# Fitting an antibody to Mycoplasma genitalium MG141.1

How can one binding surface cover hydrophobic side chains while satisfying the acids, bases and backbone groups among them? This site on MG141.1, an uncharacterized protein from Mycoplasma genitalium, poses that problem for an antibody Fv.

Target sequence: MQLITRLCLLTRKHFVKRELLRLVKLDNQLEIDLNQNLKGRGYYLSVFGLKLDKKHLKAVVEKHLKVSCNDAKLTAMITALQQLAQDEKK

Starting antibody: VH: QVQLVQSGAEVKKPGASVKVSCKASGYTFTLRFMNWMRQAPGQGLEWMGWINPLTGRTTYADKFQGRVTFTLDTSISTAYMELSRLRSDDTAVYYCARILILRGRVLDYWGQGTLVTVSS VL: DVVMTQSPLSLPVTLGQPASISCRSSQSLLDDDGYSYLHWYLQKPGQSPQLLIYLASNRYSGVPDRFSGSGSGTDFTLKISRVEAEDVGVYYCMQSLQTSPTFGQGTKLEIK

Predicted structure:
């Protein structure tokens, strides 16, 4: 069986779906796509990519997702995603 | 430490509504989906749906669509499940549980359960 | 919905002996990422369920190594190499491949 992989936005490496969080931009807000079935363009973030420097992550996310929010809100989102990924490693 | 604490047992008459609370602590509430399940006496587990605390978006199991509502108070890290038009076969222990996304959407922490008894 | 069928439904076991519980799904739980989305929970008497095994064969943190899971696709097994008194309770398999997760009927493990 051929394994399906997706490109991680943060590392530019390929991962299987279980190693990725899928985000979708809905109504100018980021949504974690729990079942990877929401309509819209998906952006895939790996656990490894979420370990990168927060300043770098903010720049990549802001550039590619074009989320309309202030810097404090974006920083809070990135921090929470990094925490989620860390807790999930256990 | 992660903890989910639910409201106490309730006794209701048929036709009433019940609202069960689930207060979370020890993790970032807004980024973890919350599941609701129930377990009738002597029976297995039945999924009722989930809510995304970040956006408030919900998914309800078909069986409960139209009778169940999930809500939040993010300021106190609390999720709520309200079930309306209660029947005797809604008698069950109701559970909240949080979801681990990258481990196959498993339920790693569960509330202690809330017994809801529906009797005339 | 995916139907999850467990056997046996009642499992009396002598302390220190092995135990084995089967779970069968009505549809394959194998996803295109190579994982089977089948999990095992234990509900001890008077308690909430607790996670034991995720993605067929991975032990959750703090779960003793006498618990092991195996299988892929539609047929799965939970094994306990030597049953201890604290293992008493009802074991459930759960699939999470579909949007609506479903549980098996449960297997009640008792010490005889």
């Amino acid at each position: 069986m051929q394994l399906i992989t997706r490109l991680c936005l943060l590392t530019r490496k390929h991962f299987v779906k279980r190693e990725l969080l899928r985000l979708v931009k809905l109504d100018n807000q980021l949504e974690i796509d729990l079942n990877q079935n929401l309509k819209g363009r998906g952006y895939y973030l790996s656990v490894f990519g979420l370990k990168l420097d927060k300043k770098h992550l903010k720049a990549v996310v802001e550039k590619h997702l074009k989320v309309s929010c202030n810097d404090a809100k974006l920083t809070a989102m990135i921090t929470a995603l990094q925490q989620l990924a860390q807790d999930e490693k256990k | 430490q992660v903890q989910l604490v639910q409201s106490g047992a309730e006794v209701k008459k048929p036709g009433a509504s019940v609202k069960v609370s689930c207060k979370a602590s020890g993790y970032t509430f807004t980024l973890r989906f919350m599941n609701w399940m129930r377990q009738a006496p002597g029976q297995g587990l039945e999924w009722m749906g989930w809510i995304n605390p970040l956006t408030g978006r919900t998914t309800y199991a078909d069986k409960f669509q139209g009778r169940v509502t999930f809500t939040l108070d993010t300021s106190i890290s609390t999720a709520y499940m309200e079930l309306s038009r209660l029947r005797s076969d809604d008698t069950a222990v109701y559970y909240c549980a949080r979801i681990l996304i990258l481990r196959g959407r498993v339920l790693d922490y569960w509330g202690q359960g809330t017994l809801v008894t529906v009797s005339s | 919905d995916v139907v999850m069928t467990q056997s046996p439904l009642s499992l009396p076991v002598t302390l220190g002996q092995p135990a084995s519980i089967s779970c069968r799904s009505s549809q394959s739980l194998l996803d295109d990422d190579g994982y089977s989305y089948l999990h095992w929970y234990l509900q001890k008497p008077g308690q909430s369920p607790q996670l034991l095994i995720y993605l067929a064969s991975n032990r959750y943190s703090g779960v003793p190594d006498r618990f092991s899971g195996s299988g892929s696709g539609t047929d799965f097994t939970l094994k306990i190499s030597r049953v201890e008194a604290e293992d008493v309770g009802v074991y459930y398999c759960m699939q999470s491949l579909q949007t609506s997760p479903t549980f098996g009927q449960g297997t009640k493990l008792e010490i005889k």

All structures and outcomes here are computed predictions, and none has been measured. HC and LC mark the antibody's heavy and light chains, each numbered sequentially. Every design is made from, and compared with, the best so far, called the working design.

## 1. HC I101P and LC T99V

HC Ile101, in CDR-H3, touches target Leu21 and Leu34 and makes a backbone hydrogen bond to target Glu88. LC Thr99, in CDR-L3, hydrogen-bonds to target Asn37. What do proline and valine do?

Result: Computed binding goes down sharply, so the starting antibody stays. Pro101 adds contact with target Leu84 and Val99 grazes target Asn35, but both hydrogen bonds disappear. Proline's lack of a backbone NH may matter, though neither mutation is tested alone.

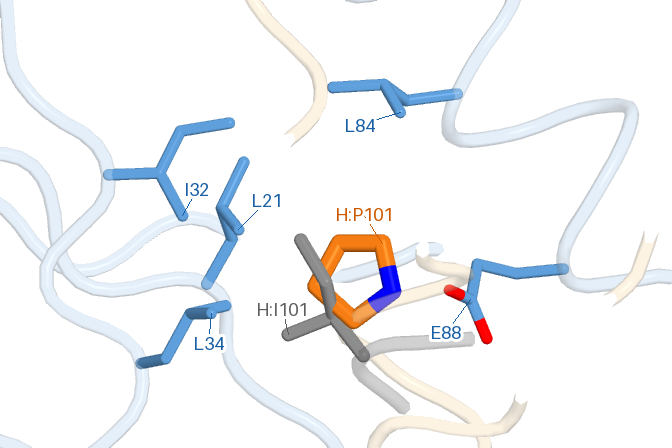
HC I101P, old side chain gray and new orange, with target Leu21, Leu34, Leu84 and Glu88 in blue. In every panel, a dashed line is a polar contact in that particular model; a bond that most other predictions lack is treated as absent in the text.

## 2. HC R32K

In CDR-H1, Arg32 lies against target Leu84 and Glu88, forming a salt bridge with the latter. Does it matter which cation sits here?

Result: Lysine is predicted to stabilize the complex and joins the working design. It keeps the salt bridge and gives up the packing, while HC Leu102 gains contact with target Leu84. A slimmer cation may supply the charge with less crowding.

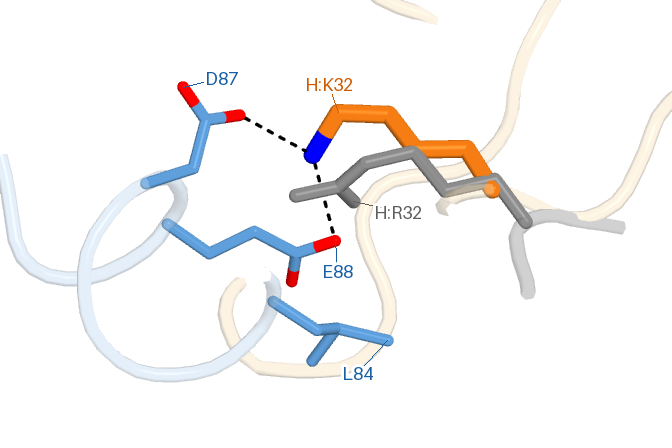
HC R32K beside target Leu84, Asp87 and Glu88.

## 3. HC F33I and L102E

HC Phe33 covers target Ile32 and Leu34. HC Leu102 nestles among target Leu21, Val47, Leu84, Ala85 and Glu88. How do isoleucine and glutamate fare?

Result: By the model, this design is far less likely to bind. The pose changes, putting Ile33 against target Leu34 and Asn35, and Glu102 near the like-charged target Asp87. A carboxylate probably suits leucine's largely nonpolar pocket poorly, although losing the ring may contribute.

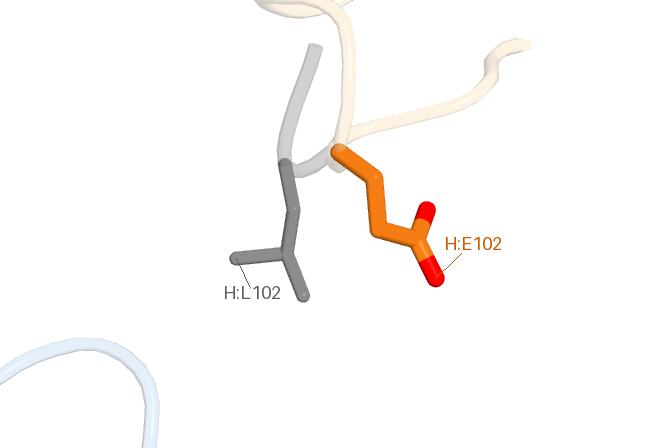
HC L102E, with the old binder overlaid on the new pose and no target residue near enough to draw.

## 4. HC R103E

HC Arg103 hydrogen-bonds to the target backbone at Glu88 and Lys90, but sits near the positive target Arg18. What follows from reversing its charge?

Result: Computed binding falls steeply, and the model cannot place the antibody reliably. There are no dependable new contacts to read, but glutamate's inability to donate hydrogen bonds to backbone carbonyls is a plausible cause.

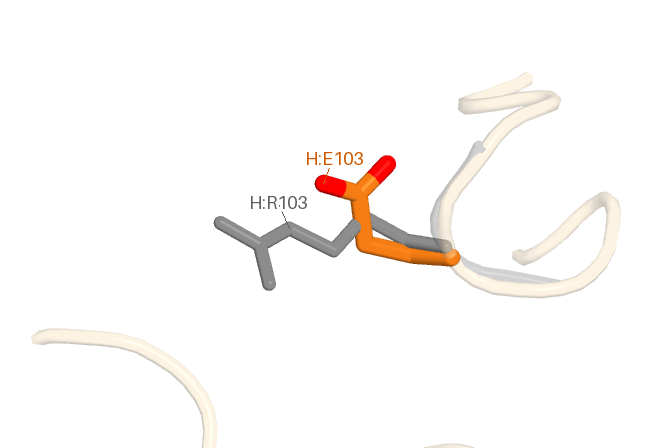
HC R103E, with the old binder overlaid on the new pose and no target residue within drawing range.

## 5. HC F33Y and L100I

HC Phe33 rests on target Ile32 and Leu34, and HC Leu100 on target Glu88. What comes of adding a hydroxyl to one and moving a branch in the other?

Result: The pair is predicted to destabilize the complex greatly. Ile100 still meets Glu88. Tyr33 hydrogen-bonds to target Glu31 and the Ile32 backbone, while HC Asn52 loses its bond to Glu31. The hydroxyl may disrupt an existing polar network, or the new branching may strain CDR-H3.

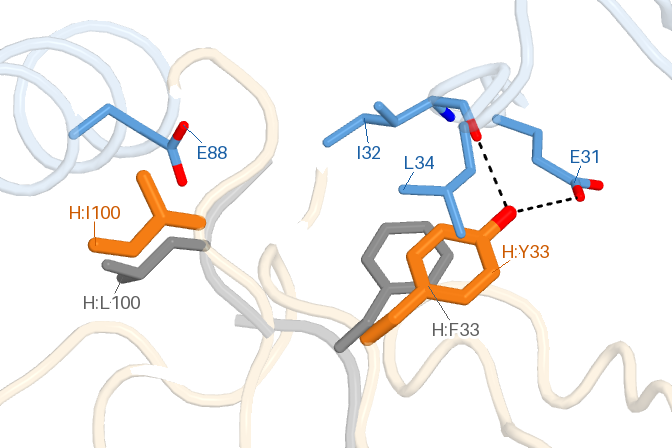
HC F33Y and L100I with target Glu31, Ile32, Leu34 and Glu88.

## 6. HC L54M

Leu54, in CDR-H2, leans on Met77 and Ala80 of a target helix. How does flexible methionine compare?

Result: Computed binding is essentially unchanged, and leucine stays. Met54 only brushes target Ile32 and Ala80. Contacts gained and lost elsewhere may balance out.

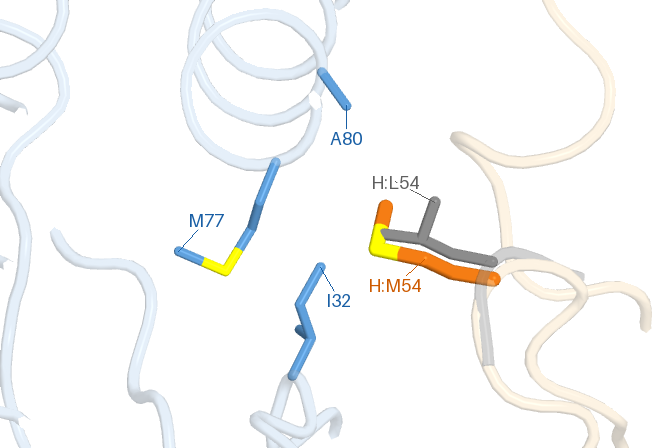
HC L54M near target Ile32, Met77 and Ala80.

## 7. HC R57Y and LC S96T

HC Arg57, in CDR-H2, lies on target Leu26 and Glu31, while LC Ser96 skims target Asn35. What do tyrosine and threonine bring?

Result: Computed binding goes up, and both mutations enter the working design. Tyr57 keeps arginine's contacts and adds target Leu38, while Thr96 remains at the fringe. The ring plausibly covers the leucines better, but its effect is not isolated.

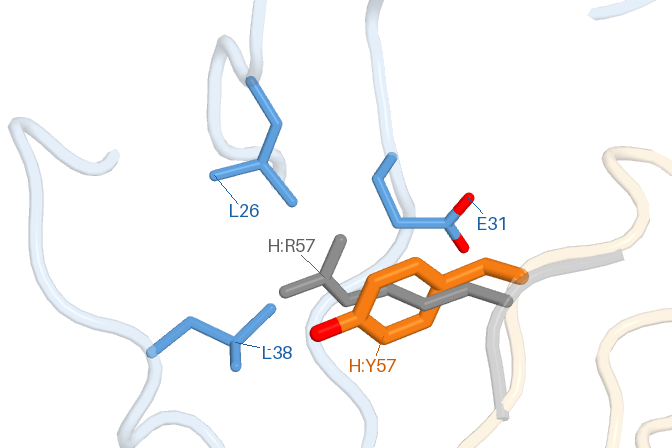
HC R57Y with target Leu26, Glu31 and Leu38.

## 8. HC K32H and LC G34W

HC Lys32 pairs with target Glu88, and LC Gly34, in CDR-L1, hardly reaches target Leu3. What happens with rings at both positions?

Result: The model makes this design slightly less likely to bind. His32 touches target Leu84 and Glu88 and hydrogen-bonds to Asp87, without a salt bridge. Trp34 lies on Leu3 and bonds to the target's Met1 backbone, perhaps partly offsetting the lost charge.

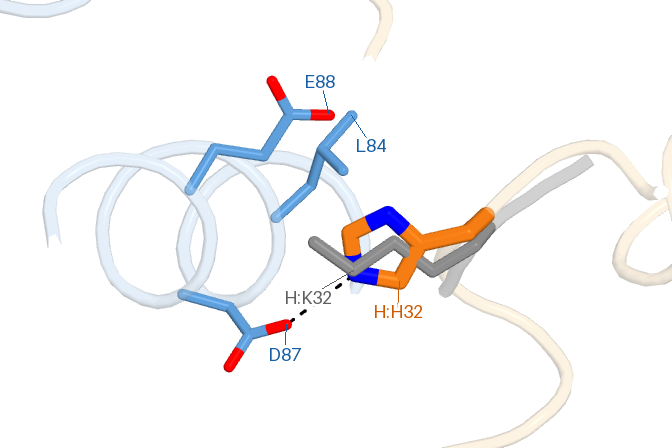
HC K32H with target Leu84, Asp87 and Glu88.

## 9. HC R105K and V106I

In CDR-H3, Arg105 contacts target Leu34 and Asn35 and hydrogen-bonds to the Leu34 backbone. HC Val106 has no consistent target partner. Do two conservative mutations register?

Result: Together they are predicted to destabilize the complex. Lys105 still touches Leu34 but bonds to Asn35 instead, and Ile106 finds no steady partner. HC Ile99 loses target Leu34 and HC Ile101 loses target Leu21, suggesting that the loop sits less snugly.

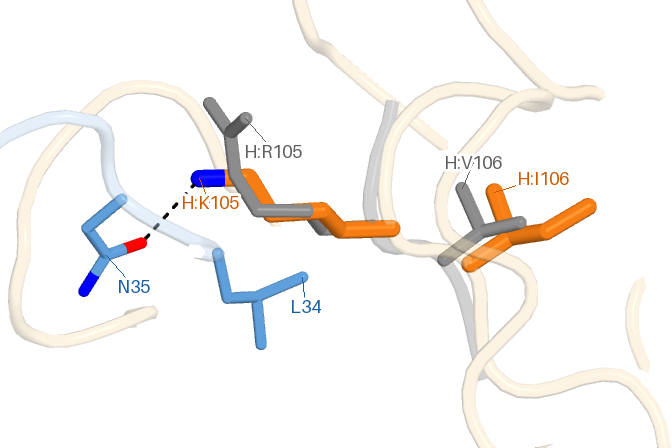
HC R105K and V106I with target Leu34 and Asn35.

## 10. HC L31T and LC T99V

HC Leu31, in CDR-H1, meets target Ala80, Gln83 and Leu84, and LC Thr99 hydrogen-bonds to target Asn37. What if one position gains a hydroxyl and the other loses one?

Result: This design is more likely to bind, by the model, and becomes the working design. Thr31 keeps Ala80 and Gln83, while Val99 trades the hydrogen bond for packing against target Asn35. The contacts do not explain the gain, but valine's presence here casts more suspicion on the proline in design 1.

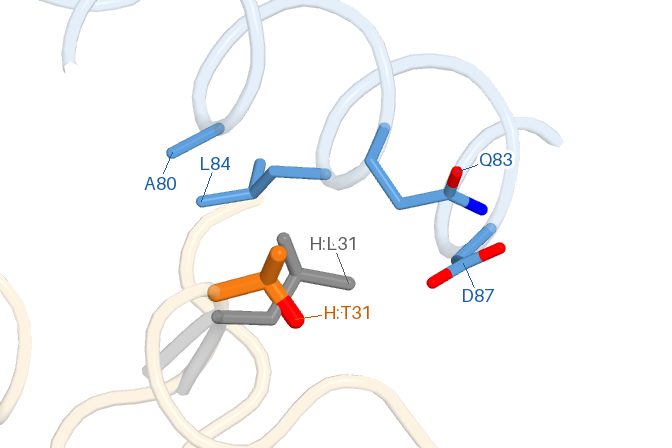
HC L31T beside target Ala80, Gln83, Leu84 and Asp87.

## 11. HC K32Y and Y57R

HC Lys32 now forms salt bridges with target Asp87 and Glu88, and HC Tyr57 covers target Leu26, Glu31 and Leu38. What if charge and ring trade places?

Result: Computed binding drops. Tyr32 touches target Leu84 and hydrogen-bonds to Asp87, but the salt bridges are gone, and Arg57 misses Leu38. Either loss could be responsible.

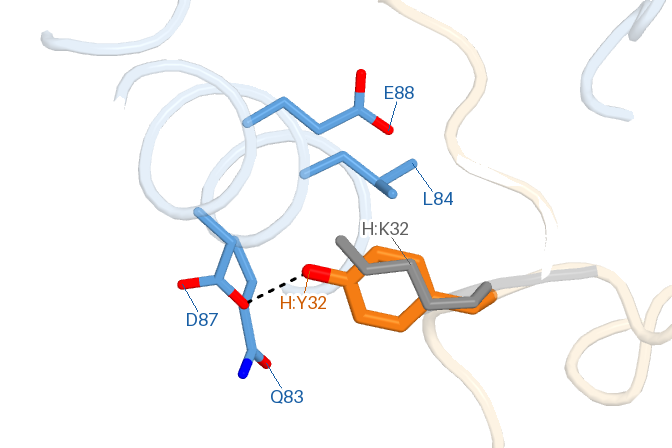
HC K32Y with target Gln83, Leu84, Asp87 and Glu88.

## 12. HC L102I and R105T

HC Leu102 sits among target Leu21, Val47 and Leu84, its backbone bonded to target Arg18 and Glu88. HC Arg105 holds target Leu34 and Asn35. How do beta-branched replacements fare?

Result: Severe destabilization of the complex is predicted. Ile102 stays in the pocket but loses the Arg18 bond. Thr105 touches Leu34 without reaching Asn35 or bonding to the backbone. Shorter reach and altered loop shape may both contribute.

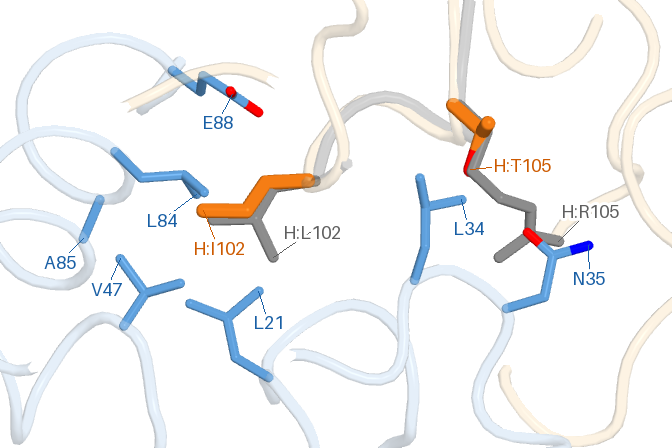
HC L102I and R105T among target Leu21, Leu34, Asn35, Val47, Leu84 and Glu88.

## 13. HC K32H and LC D31Y

HC Lys32 forms salt bridges with target Asp87 and Glu88, as LC Asp31 does with target Lys17. What do polar rings do in their place?

Result: By the model, binding becomes less likely. His32 hydrogen-bonds to Asp87 and Tyr31 to Lys17. These bonds probably repay only part of the lost charge attraction, even though LC Asp32 now pairs with Lys17.

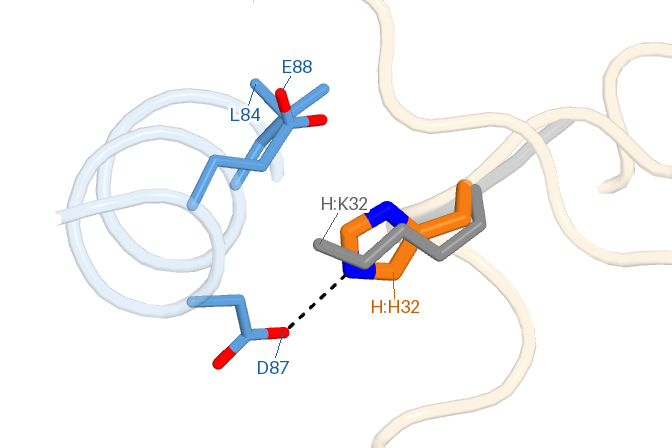
HC K32H near target Leu84, Asp87 and Glu88.

## 14. LC L55N

Leu55, in CDR-L2, makes only glancing contact with target Arg18. What does a polar amide change?

Result: Computed binding holds about level, and leucine is retained. Asn55 has no lasting target contact, which suggests a peripheral position. HC Arg105 and LC Tyr35 lose hydrogen bonds without evident cost.

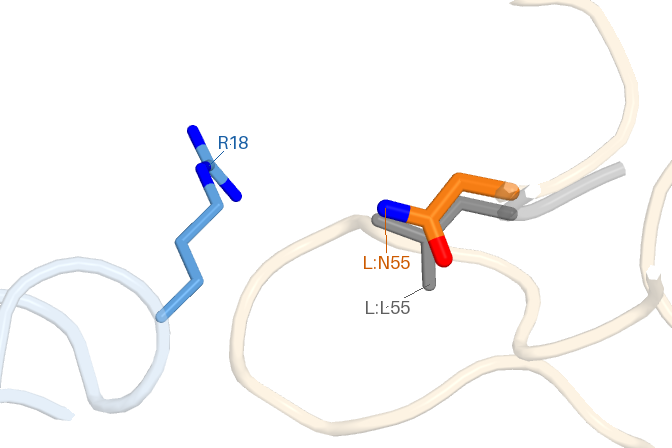
LC L55N beside target Arg18.

## 15. LC D33W

Asp33, in CDR-L1, rests against target Val16 and Arg18. What does a bulky indole do here?

Result: Computed binding goes far down. Trp33 spreads over target Ile4, Thr5, Arg6, Phe15, Val16, Lys17 and Leu20. However, LC Asp31 loses its salt bridge to Lys17, and LC Asp32 its backbone bond to Ile4. Tryptophan probably displaces the loop while removing an acid from a basic patch.

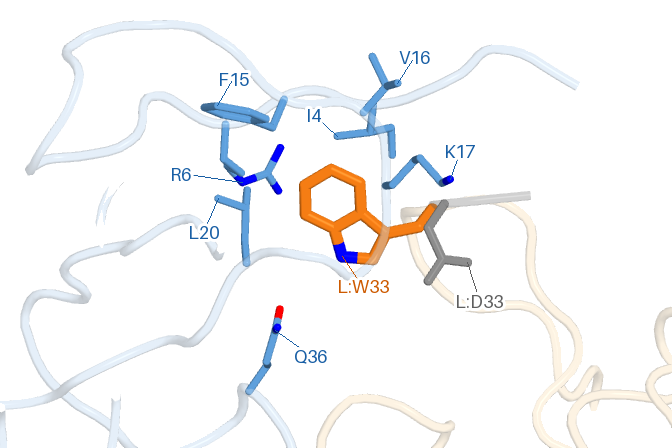
LC D33W with target Ile4, Arg6, Phe15, Val16, Lys17 and Leu20.

## What this target wants from a binder

Design 10 is the best overall and, by the model, far more likely to bind than the starting antibody. It carries HC L31T, R32K and R57Y with LC S96T and T99V, and its interface is confidently predicted.

Final sequence: VH: QVQLVQSGAEVKKPGASVKVSCKASGYTFTTKFMNWMRQAPGQGLEWMGWINPLTGYTTYADKFQGRVTFTLDTSISTAYMELSRLRSDDTAVYYCARILILRGRVLDYWGQGTLVTVSS VL: DVVMTQSPLSLPVTLGQPASISCRSSQSLLDDDGYSYLHWYLQKPGQSPQLLIYLASNRYSGVPDRFSGSGSGTDFTLKISRVEAEDVGVYYCMQTLQVSPTFGQGTKLEIK

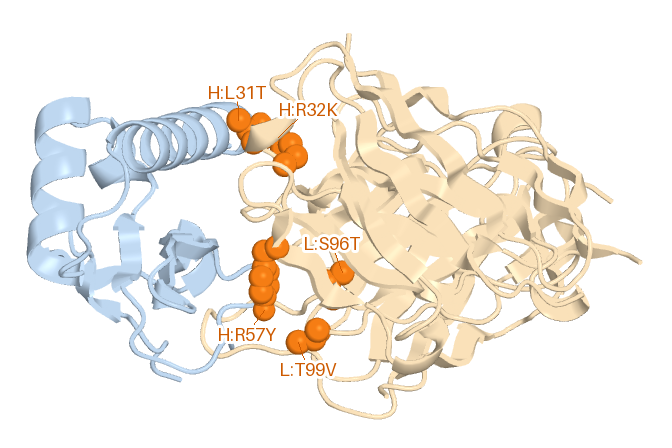
The final complex, target pale blue and antibody pale orange, with mutated side chains as orange spheres.

The predictions favor a hydrophobic center, with HC Phe33, Ile101 and Leu102 covering target Leu21, Ile32, Leu34, Val47 and Leu84. Beside it, they favor arginines at HC 103 and 105, long donors that reach the target backbone.

Around that center, they favor matched charges: lysine at HC 32 facing target Asp87 and Glu88, and aspartates at LC 31 to 33 facing target Arg6, Lys17 and Arg18. Tyrosine at HC 57 appears to suit target Leu26 and Leu38, though that evidence comes from paired mutations. HC 54 and LC 55 each tolerate the one replacement tried.

The predictions argue against acids or proline in the middle of CDR-H3, trading salt bridges for rings, and added contacts that cost neighboring residues their own.